The target is the hemerythrin-like domain-containing protein from Rubricoccus marinus: MRGGMGEDMDTIHALLADHQAIERRVVDRSDGVETWTESDDPEVAARIREHVRQMDARLEDGRPIRRWDPLFAEIFEHADAITMEIEDTERGVRVVETSNDPYVVRLIQQHAHRAVSEFVDRGMDRAHEPTPLPEGY
The binder is a nanobody (VHH), which starts as: QVQLQESGGGLVQPGGSLRLSCAASGSNVIIYYMGWYRQAPGKQRELVAAISYSGSTNYADSVKGRFTISRDNAKNTVYLQMNSLKPEDTAVYYCTAGEGDDWQFYWGQGTQVTVSS

Here is the predicted structure of the unmutated complex.
């Protein structure tokens, strides 16, 4: 098996294929964002938890993904300014992302609203499209 | 820069068979995922089948038992064997590929499959 690379891609692909089974809520904070990503399908819920932890590991290790997307490239340039707290729920995961840098807060909120929520709404077709940086950034 | 070349589409009668092929070129890294989506006029593009580098498969419910996806890793080529075709299978079929771990996906230009008497 080829390390963690193949596992991350398997998880991402499965979630994009099952995007209609995913429910998501986003609440802006002054210092970041609080999100719930959940599913009534236990297999989808498990994959959501796995995916969030895979992305947290990449952020901690400085291993970017999706470098061709302007928002993702900028987020990984500021990875050390982002704090992610992850808590499992019965149906998925609750995540709080924060930063002391107000420009990084804008990136966190843009990612939650214009990337992840759109992936959930539109699936693979959205995944092929770039995400713009926040207005005025 | 990955380029995807589809072939094998065409006109076929209901109950017939077609085999689609898609070859990926231009990549120096493993093409981890390959797959097929389809889009009928006026409808959203939908998953048909996907296959990982290790051979794990995923199929849309509407094609299970009729379609078989396979791949040749040495040639970076994915195949879709379509049996027992129905008029509802009429669509443009698009090859897609996921390169490496950068979460970057590519589409082919599509090949038309028409199932009509």
């Amino acid at each position: 098996m080829r390390g963690g690379m193949g596992e991350d891609m398997d998880t991402i692909h499965a979630l994009l294929a099952d995007h209609q089974a995913i429910e998501r809520r986003v609440v802006d904070r002054s210092d970041g964002v609080e999100t719930w990503t959940e599913s009534d399908d236990p297999e989808v819920a498990a994959r959501i938890r796995e995916h969030v932890r895979q992305m947290d590991a990449r952020l901690e290790d400085g291993r970017p993904i999706r470098r061709w997307d302007p928002l993702f490239a900028e987020i990984f340039e500021h990875a050390d300014a982002i704090t992610m707290e992850i808590e499992d729920t019965e149906r998925g995961v609750r995540v709080v992302e924060t930063s002391n840098d107000p420009y990084v807060v804008r990136l966190i909120q843009q990612h939650a609203h214009r990337a992840v929520s759109e992936f959930v709404d539109r699936g693979m077709d959205r995944a092929h499209e770039p995400t713009p940086l926040p207005e005025g950034y | 820069q990955v380029q995807l070349q589809e072939s094998g589409g065409g006109l076929v009668q209901p109950g017939g068979s077609l085999r689609l092929s898609c070859a990926a070129s231009g990549s120096n890294v493993i093409i981890y995922y390959m797959g097929w989506y389809r889009q009928a006029p006026g409808k959203q593009r939908e998953l048909v089948a996907a296959i990982s580098y290790s051979g794990s498969t995923n199929y849309a419910d509407s094609v299970k038992g009729r379609f078989t996806i396979s791949r040749d890793n040495a040639k970076n080529t994915v195949y879709l064997q379509m049996n027992s075709l129905k008029p509802e299978d009429t669509a443009v079929y698009y090859c897609t590929a996921g390169e490496g771990d950068d979460w970057q996906f590519y589409w082919g230009q599509g090949t038309q499959v028409t199932v009509s008497s």
Everything said here about structure and binding comes from computational prediction, not from measurement.

What happens if the tyrosine at position 106, late in the binder's CDR3, becomes a lysine, Y106K? The calculation ranks it about level with the baseline, so the baseline stays as it is. Y106 only grazes the target's H128 in the model, and K106 does the same. A contact with M5 by the binder's D101 disappears, as does a hydrogen bond from the backbone of W103 to W68. The likely reason for so little change is that this side chain has little contact to lose.

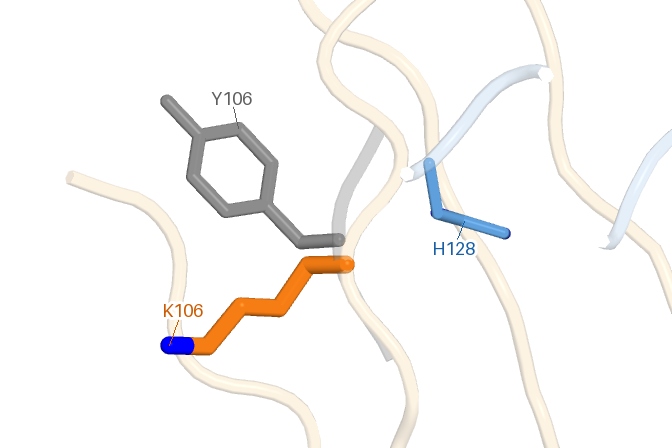
Close-up of Y106K, with the old side chain in gray, the new one in orange and the target's H128 in blue. Each close-up shows one of several predicted models, with close polar atoms joined by dashes; the text goes by what most predictions agree on, which may be fewer bonds.

One position earlier in CDR3 sits F105. What does a positive charge do there, in F105R? The mutation is disfavored by the calculation, and the baseline keeps its phenylalanine. F105 rests against the target's M124 and H128, whereas with R105 the model can no longer place the binder on the target with confidence. Presumably a charged, flexible chain cannot replace a nonpolar ring here.

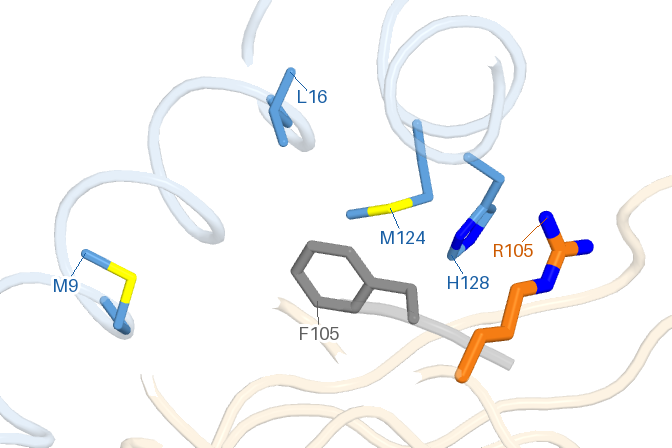
Close-up of F105R, with the target's M9, L16, M124 and H128.

Now consider W103, in the middle of CDR3. Can a polar glutamine stand in for it, as W103Q? The prediction says binding weakens, and W103 is kept. The tryptophan touches a broad set of target residues, M9, I12, L16, I65, R66, F72 and F119, and its backbone hydrogen-bonds to W68. With Q103, no trustworthy placement remains. Most of those neighbors are nonpolar, so the loss of a large aromatic surface is the probable cause.

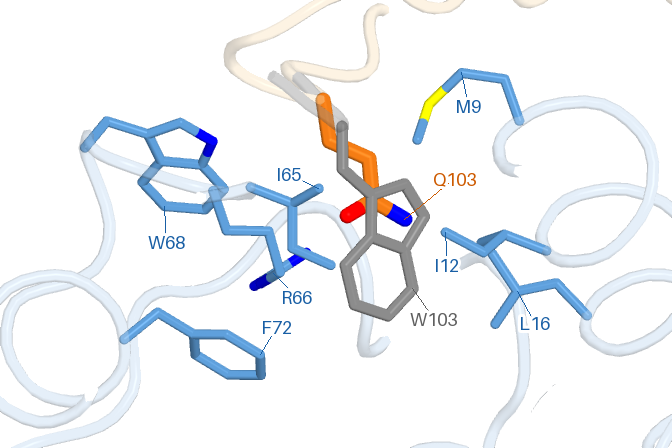
Close-up of W103Q, with the target's M9, I12, L16, I65, R66, W68 and F72.

Back at position 105, what if the ring stays and gains only a hydroxyl, in F105Y? The outcome is a near tie, and the baseline does not change. Y105 still contacts M124 and H128, adds contacts with H13 and A127, and forms a hydrogen bond to H13. Elsewhere, D101 gains a backbone-to-backbone bond with R66, but D102 loses its own, D101 leaves M5, and the backbone bond from W103 to W68 goes. The gains may simply be offset by these losses.

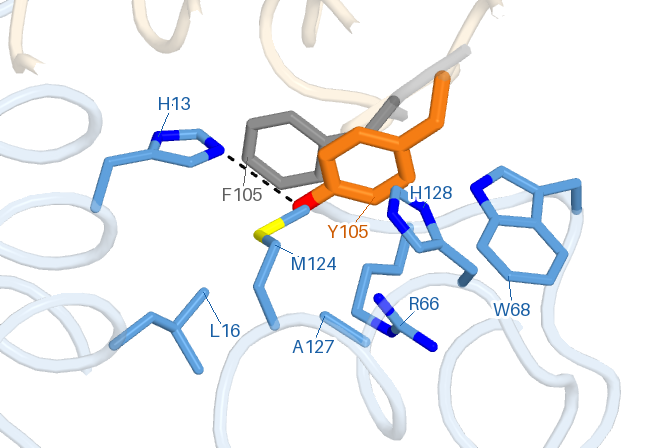
Close-up of F105Y, with the target's H13, L16, R66, W68, M124, A127 and H128.

And if the ring is removed altogether, leaving a small serine, F105S? This is predicted to weaken binding, so F105 remains in the baseline. The contacts with M124 and H128 have no confident replacement, because the modelled complex itself becomes uncertain. Serine is probably too small and too polar to fill the space of the phenylalanine.

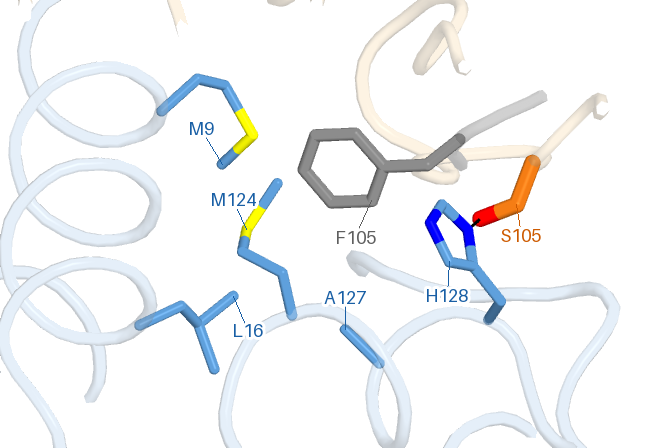
Close-up of F105S, with the target's M9, L16, M124, A127 and H128.

Near the start of CDR3 is G98, which has no side chain and no steady contact with the target. What does a small hydroxyl bring, in G98S? It is favored by the calculation, and S98 joins the baseline. The new serine hydrogen-bonds to the target's H13, a plausible source of the gain. Other contacts move too: S54 bonds to D10, N58 reaches A17 and W103 reaches H13, while R45 loses its salt bridge with D125 and W107 its contact with M124.

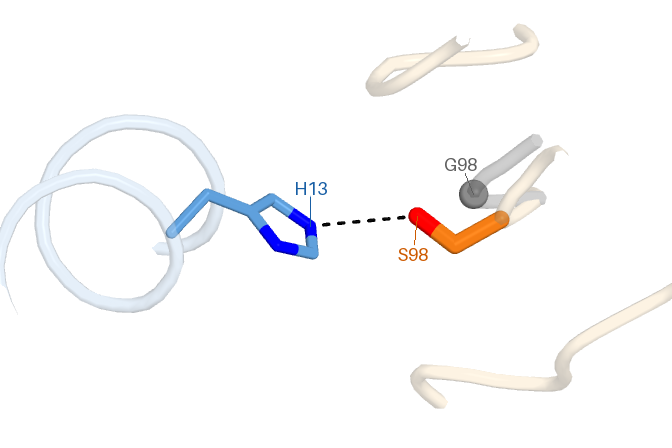
Close-up of G98S, with the target's H13.

S54, in CDR2, now hydrogen-bonds to the target's D10. Would a large aromatic side chain do more, in S54Y? The calculation disfavors it, and S54 stays. Y54 gives up the bond to D10 and only brushes R2. Several contacts return, including the salt bridge between R45 and D125, L47 against A17 and W107 against M124. Others go: Y33 with M124, N58 with A17, and the hydrogen bond from T96 to H128. One reading is that the larger side chain finds no good partner of its own.

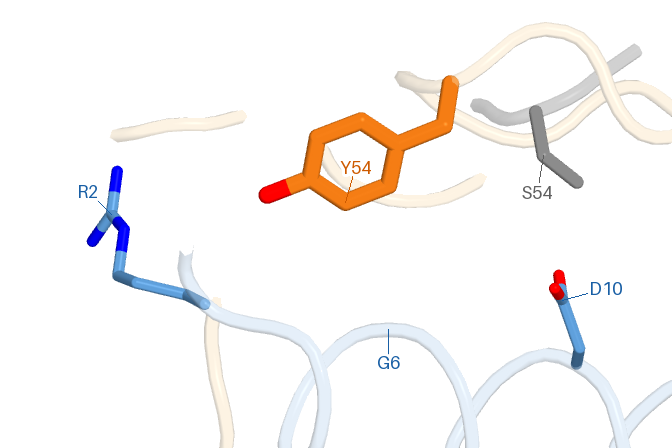
Close-up of S54Y, with the target's R2, G6 and D10.

If an aromatic ring suits position 105, does a bigger one suit it better, as in F105W? Binding is predicted to weaken, and F105 holds its place. In the current baseline F105 touches W68, M124, A127 and H128; W105 exchanges W68 for H13 and keeps the rest. Meanwhile T96 loses its hydrogen bond to H128, and D102 trades a side-chain bond to the backbone of R66 for a backbone bond to W68. The contact count hardly suffers, so the suspicion falls on size: tryptophan may be too bulky here.

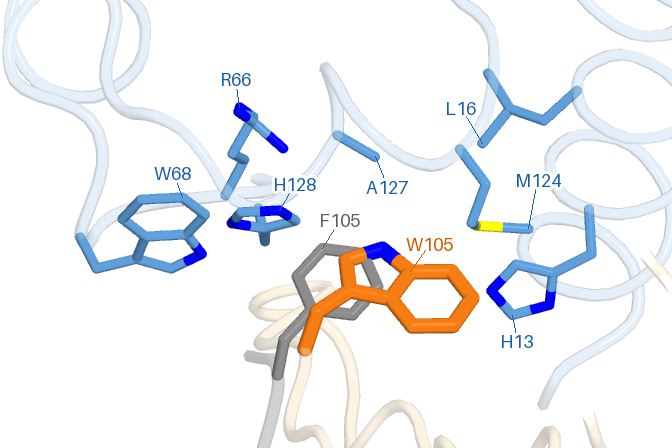
Close-up of F105W, with the target's H13, L16, R66, W68, M124, A127 and H128.

Q104, also in CDR3, lies against the target's W68. What changes when it becomes a longer, positively charged arginine, Q104R? The mutation is predicted to strengthen binding, and R104 enters the baseline beside S98. R104 still lies against W68, and a positive charge next to an aromatic ring is often favorable, which may help. But the whole binder also shifts: Y32 now hydrogen-bonds to D10, Y33 touches D10 and Q44 bonds to Q20, while S54 loses D10, N58 loses A17 and Y33 loses M124. The gain cannot be pinned on the arginine's own contact.

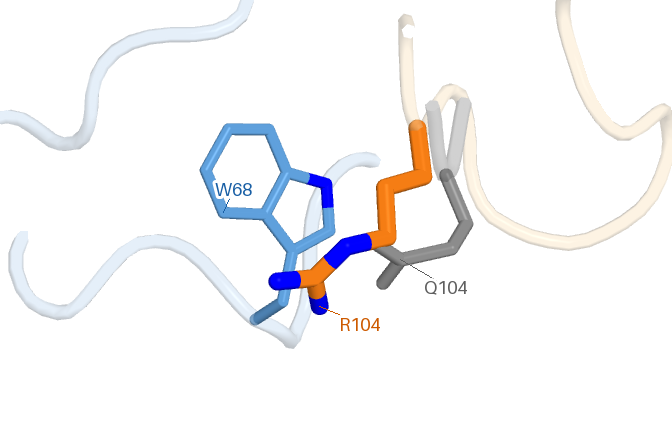
Close-up of Q104R, with the target's W68.

After that shift, F105 touches H13, L16, M124, A127 and H128. How does a negative charge fare among them, in F105E? The calculation disfavors it, and the baseline is unchanged. E105 even hydrogen-bonds to H13 and keeps every contact except L16. D101 gains a salt bridge with R58, and W103 moves onto L16 and R66 but off D8 and H51; Y32 loses its bond to D10. An acid probably pays too much to be buried beside nonpolar M124 and A127.

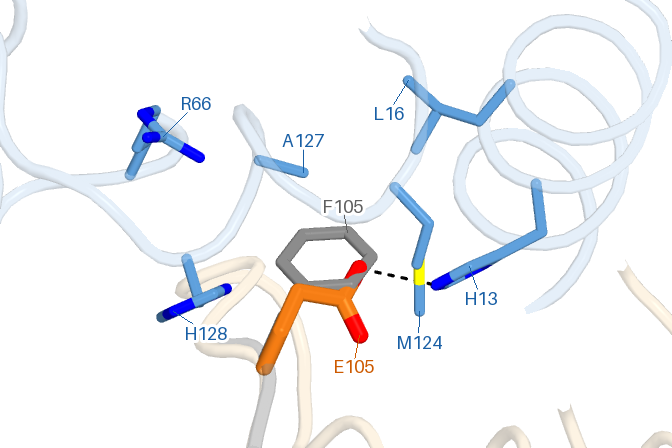
Close-up of F105E, with the target's H13, L16, R66, M124, A127 and H128.

Can W103 be trimmed to a smaller aromatic ring, W103F? This too is predicted to weaken binding, so the tryptophan stays. F103 keeps M9, I12, I65 and the backbone bond to W68, and adds R66, but it loses D8, H51 and M55. D101 picks up a salt bridge with R58, while Y32 loses its bond to D10 and D102 its side-chain bond to the backbone of R66. The smaller ring likely covers too little of this surface.

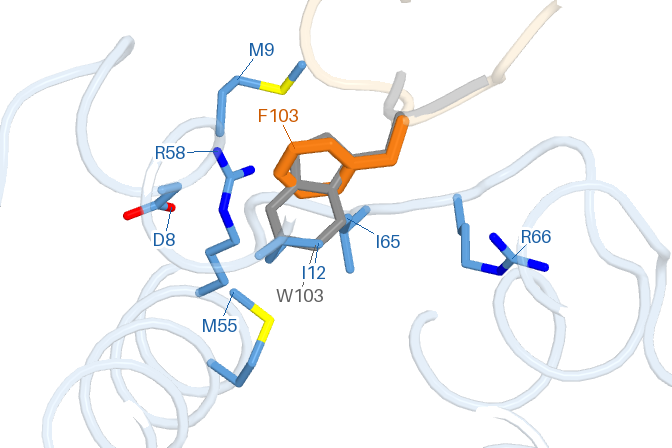
Close-up of W103F, with the target's D8, M9, I12, M55, R58, I65 and R66.

D102, in CDR3, forms a salt bridge with the target's R67, and its side chain also bonds to the backbone of R66 and R67. What if it becomes an uncharged threonine, D102T? The calculation favors the swap, and T102 joins S98 and R104 in the baseline. The salt bridge and the side-chain bonds vanish, yet the backbone bonds to R66 and W68 remain. The contacts alone do not explain a gain. Perhaps the aspartate's charge costs more to strip of water than its salt bridge returns.

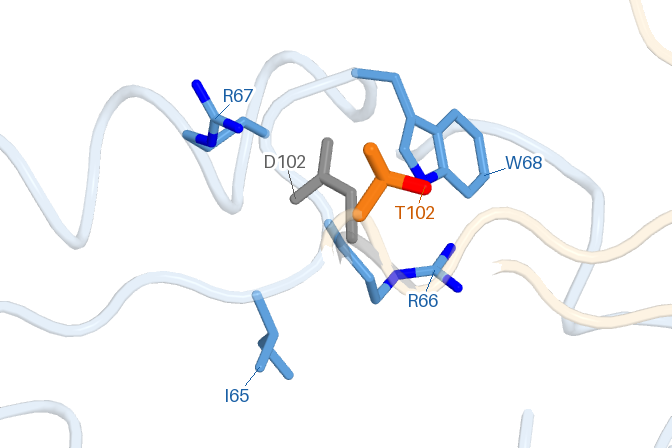
Close-up of D102T, with the target's I65, R66, R67 and W68.

Y32, in CDR1, touches the target's G6 and M9 and hydrogen-bonds to D10. What does an acid do in its place, in Y32D? Binding is predicted to weaken, and Y32 stays. D32 finds a salt bridge with R2, and S98 gains a contact with M9, but the tyrosine's own contacts are gone. The new charge probably does not make up for the lost ring, and it sits in a region that already holds the acidic D10.

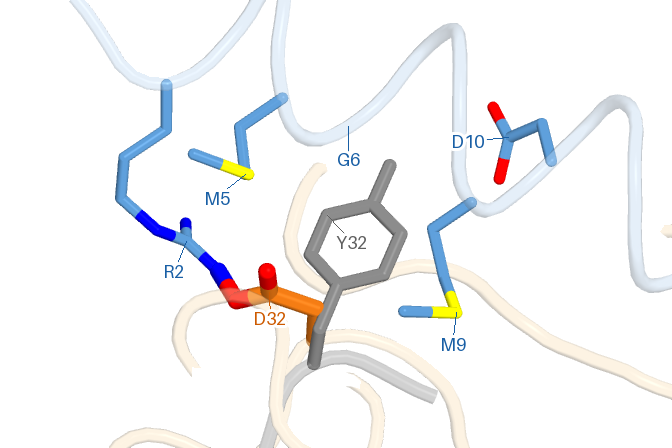
Close-up of Y32D, with the target's R2, M5, G6, M9 and D10.

A50, at the start of CDR2, has no steady contact with the target. Does it matter, then, if it loses its methyl group, in A50G? It does: the calculation disfavors the change, and A50 is retained. G50 touches nothing either, but the binder shifts. D101 gains a salt bridge with R58 and a backbone bond with R66, and the backbone of W103 bonds to R66, while the bonds from Y32 to D10 and from Q44 to Q20 are lost, along with packing of R45 against D125. The contacts do not settle the cause; glycine's extra flexibility is one possibility.

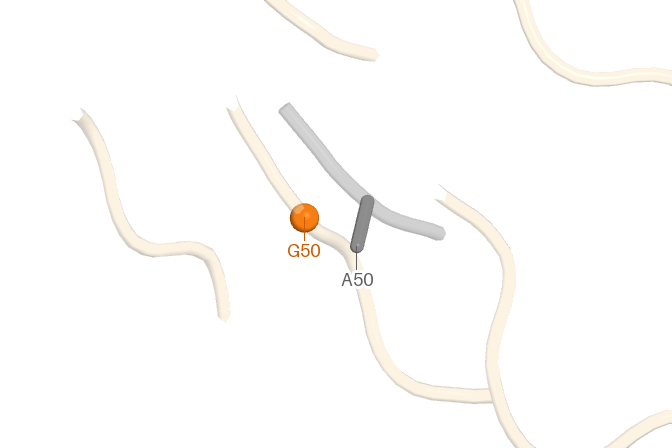
Close-up of A50G, where no target residue is close enough to be drawn.

How much does S98 matter now that R104 and T102 are in place? S98G asks by restoring the original glycine. The predicted loss is large, and the serine stays. G98 gives up the hydrogen bond to H13 and merely skims M9. Y32 also loses its bond to D10, R45 its packing against D125 and T96 its contact with M124. The small hydroxyl seems to support more than its own bond.

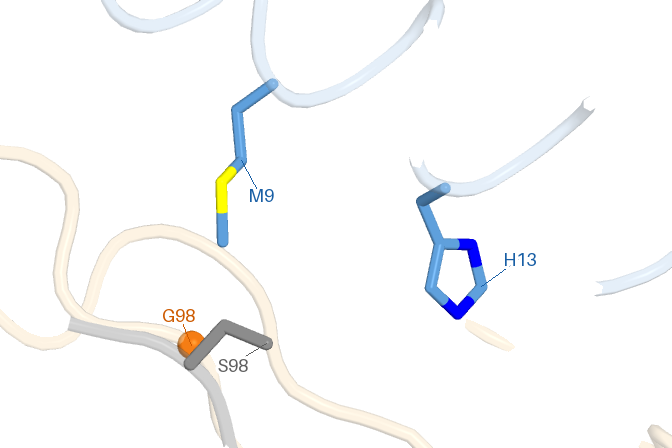
Close-up of S98G, with the target's M9 and H13.

The best design overall therefore carries G98S + Q104R + D102T, and the calculation places it far ahead of the start, with a confident predicted interface: QVQLQESGGGLVQPGGSLRLSCAASGSNVIIYYMGWYRQAPGKQRELVAAISYSGSTNYADSVKGRFTISRDNAKNTVYLQMNSLKPEDTAVYYCTASEGDTWRFYWGQGTQVTVSS

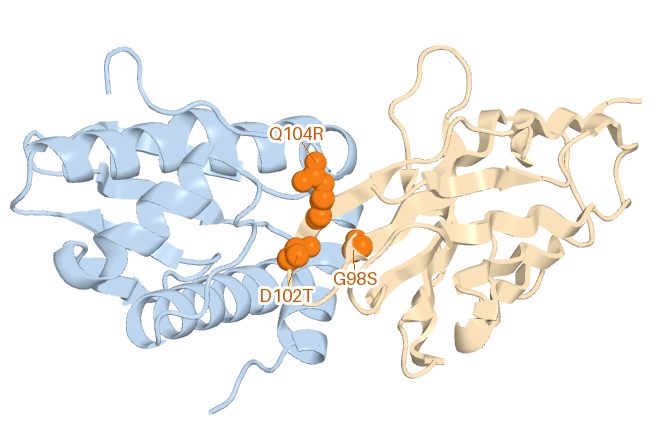
The whole final complex, with the target in pale blue, the binder in pale orange and the side chains that differ from the start as orange spheres.

So what does this target want from a binder? The predictions favor a CDR3 that brings two aromatic side chains to a largely nonpolar surface. At 103 they favor a full tryptophan, reaching M9, I12, M55 and I65; both phenylalanine and glutamine fall short. At 105 they favor a ring of middling size against H13, L16, M124, A127 and H128: phenylalanine, with tyrosine about equal, but not tryptophan, serine or a charge of either sign.

Around these, small details count. Serine at 98, bonded to H13, is the best-supported choice, since adding it helps and removing it later hurts badly. Arginine at 104 is favored beside W68, though the shift of the binder clouds the reason. Threonine at 102 is preferred to aspartate, a reminder that a visible salt bridge need not pay for itself. In CDR1, tyrosine at 32 suits G6, M9 and D10 better than an acid does. In CDR2, the predictions advise against a bulky tyrosine at 54 and against glycine at 50, even though position 50 touches nothing. Position 106 appears tolerant, at least of lysine.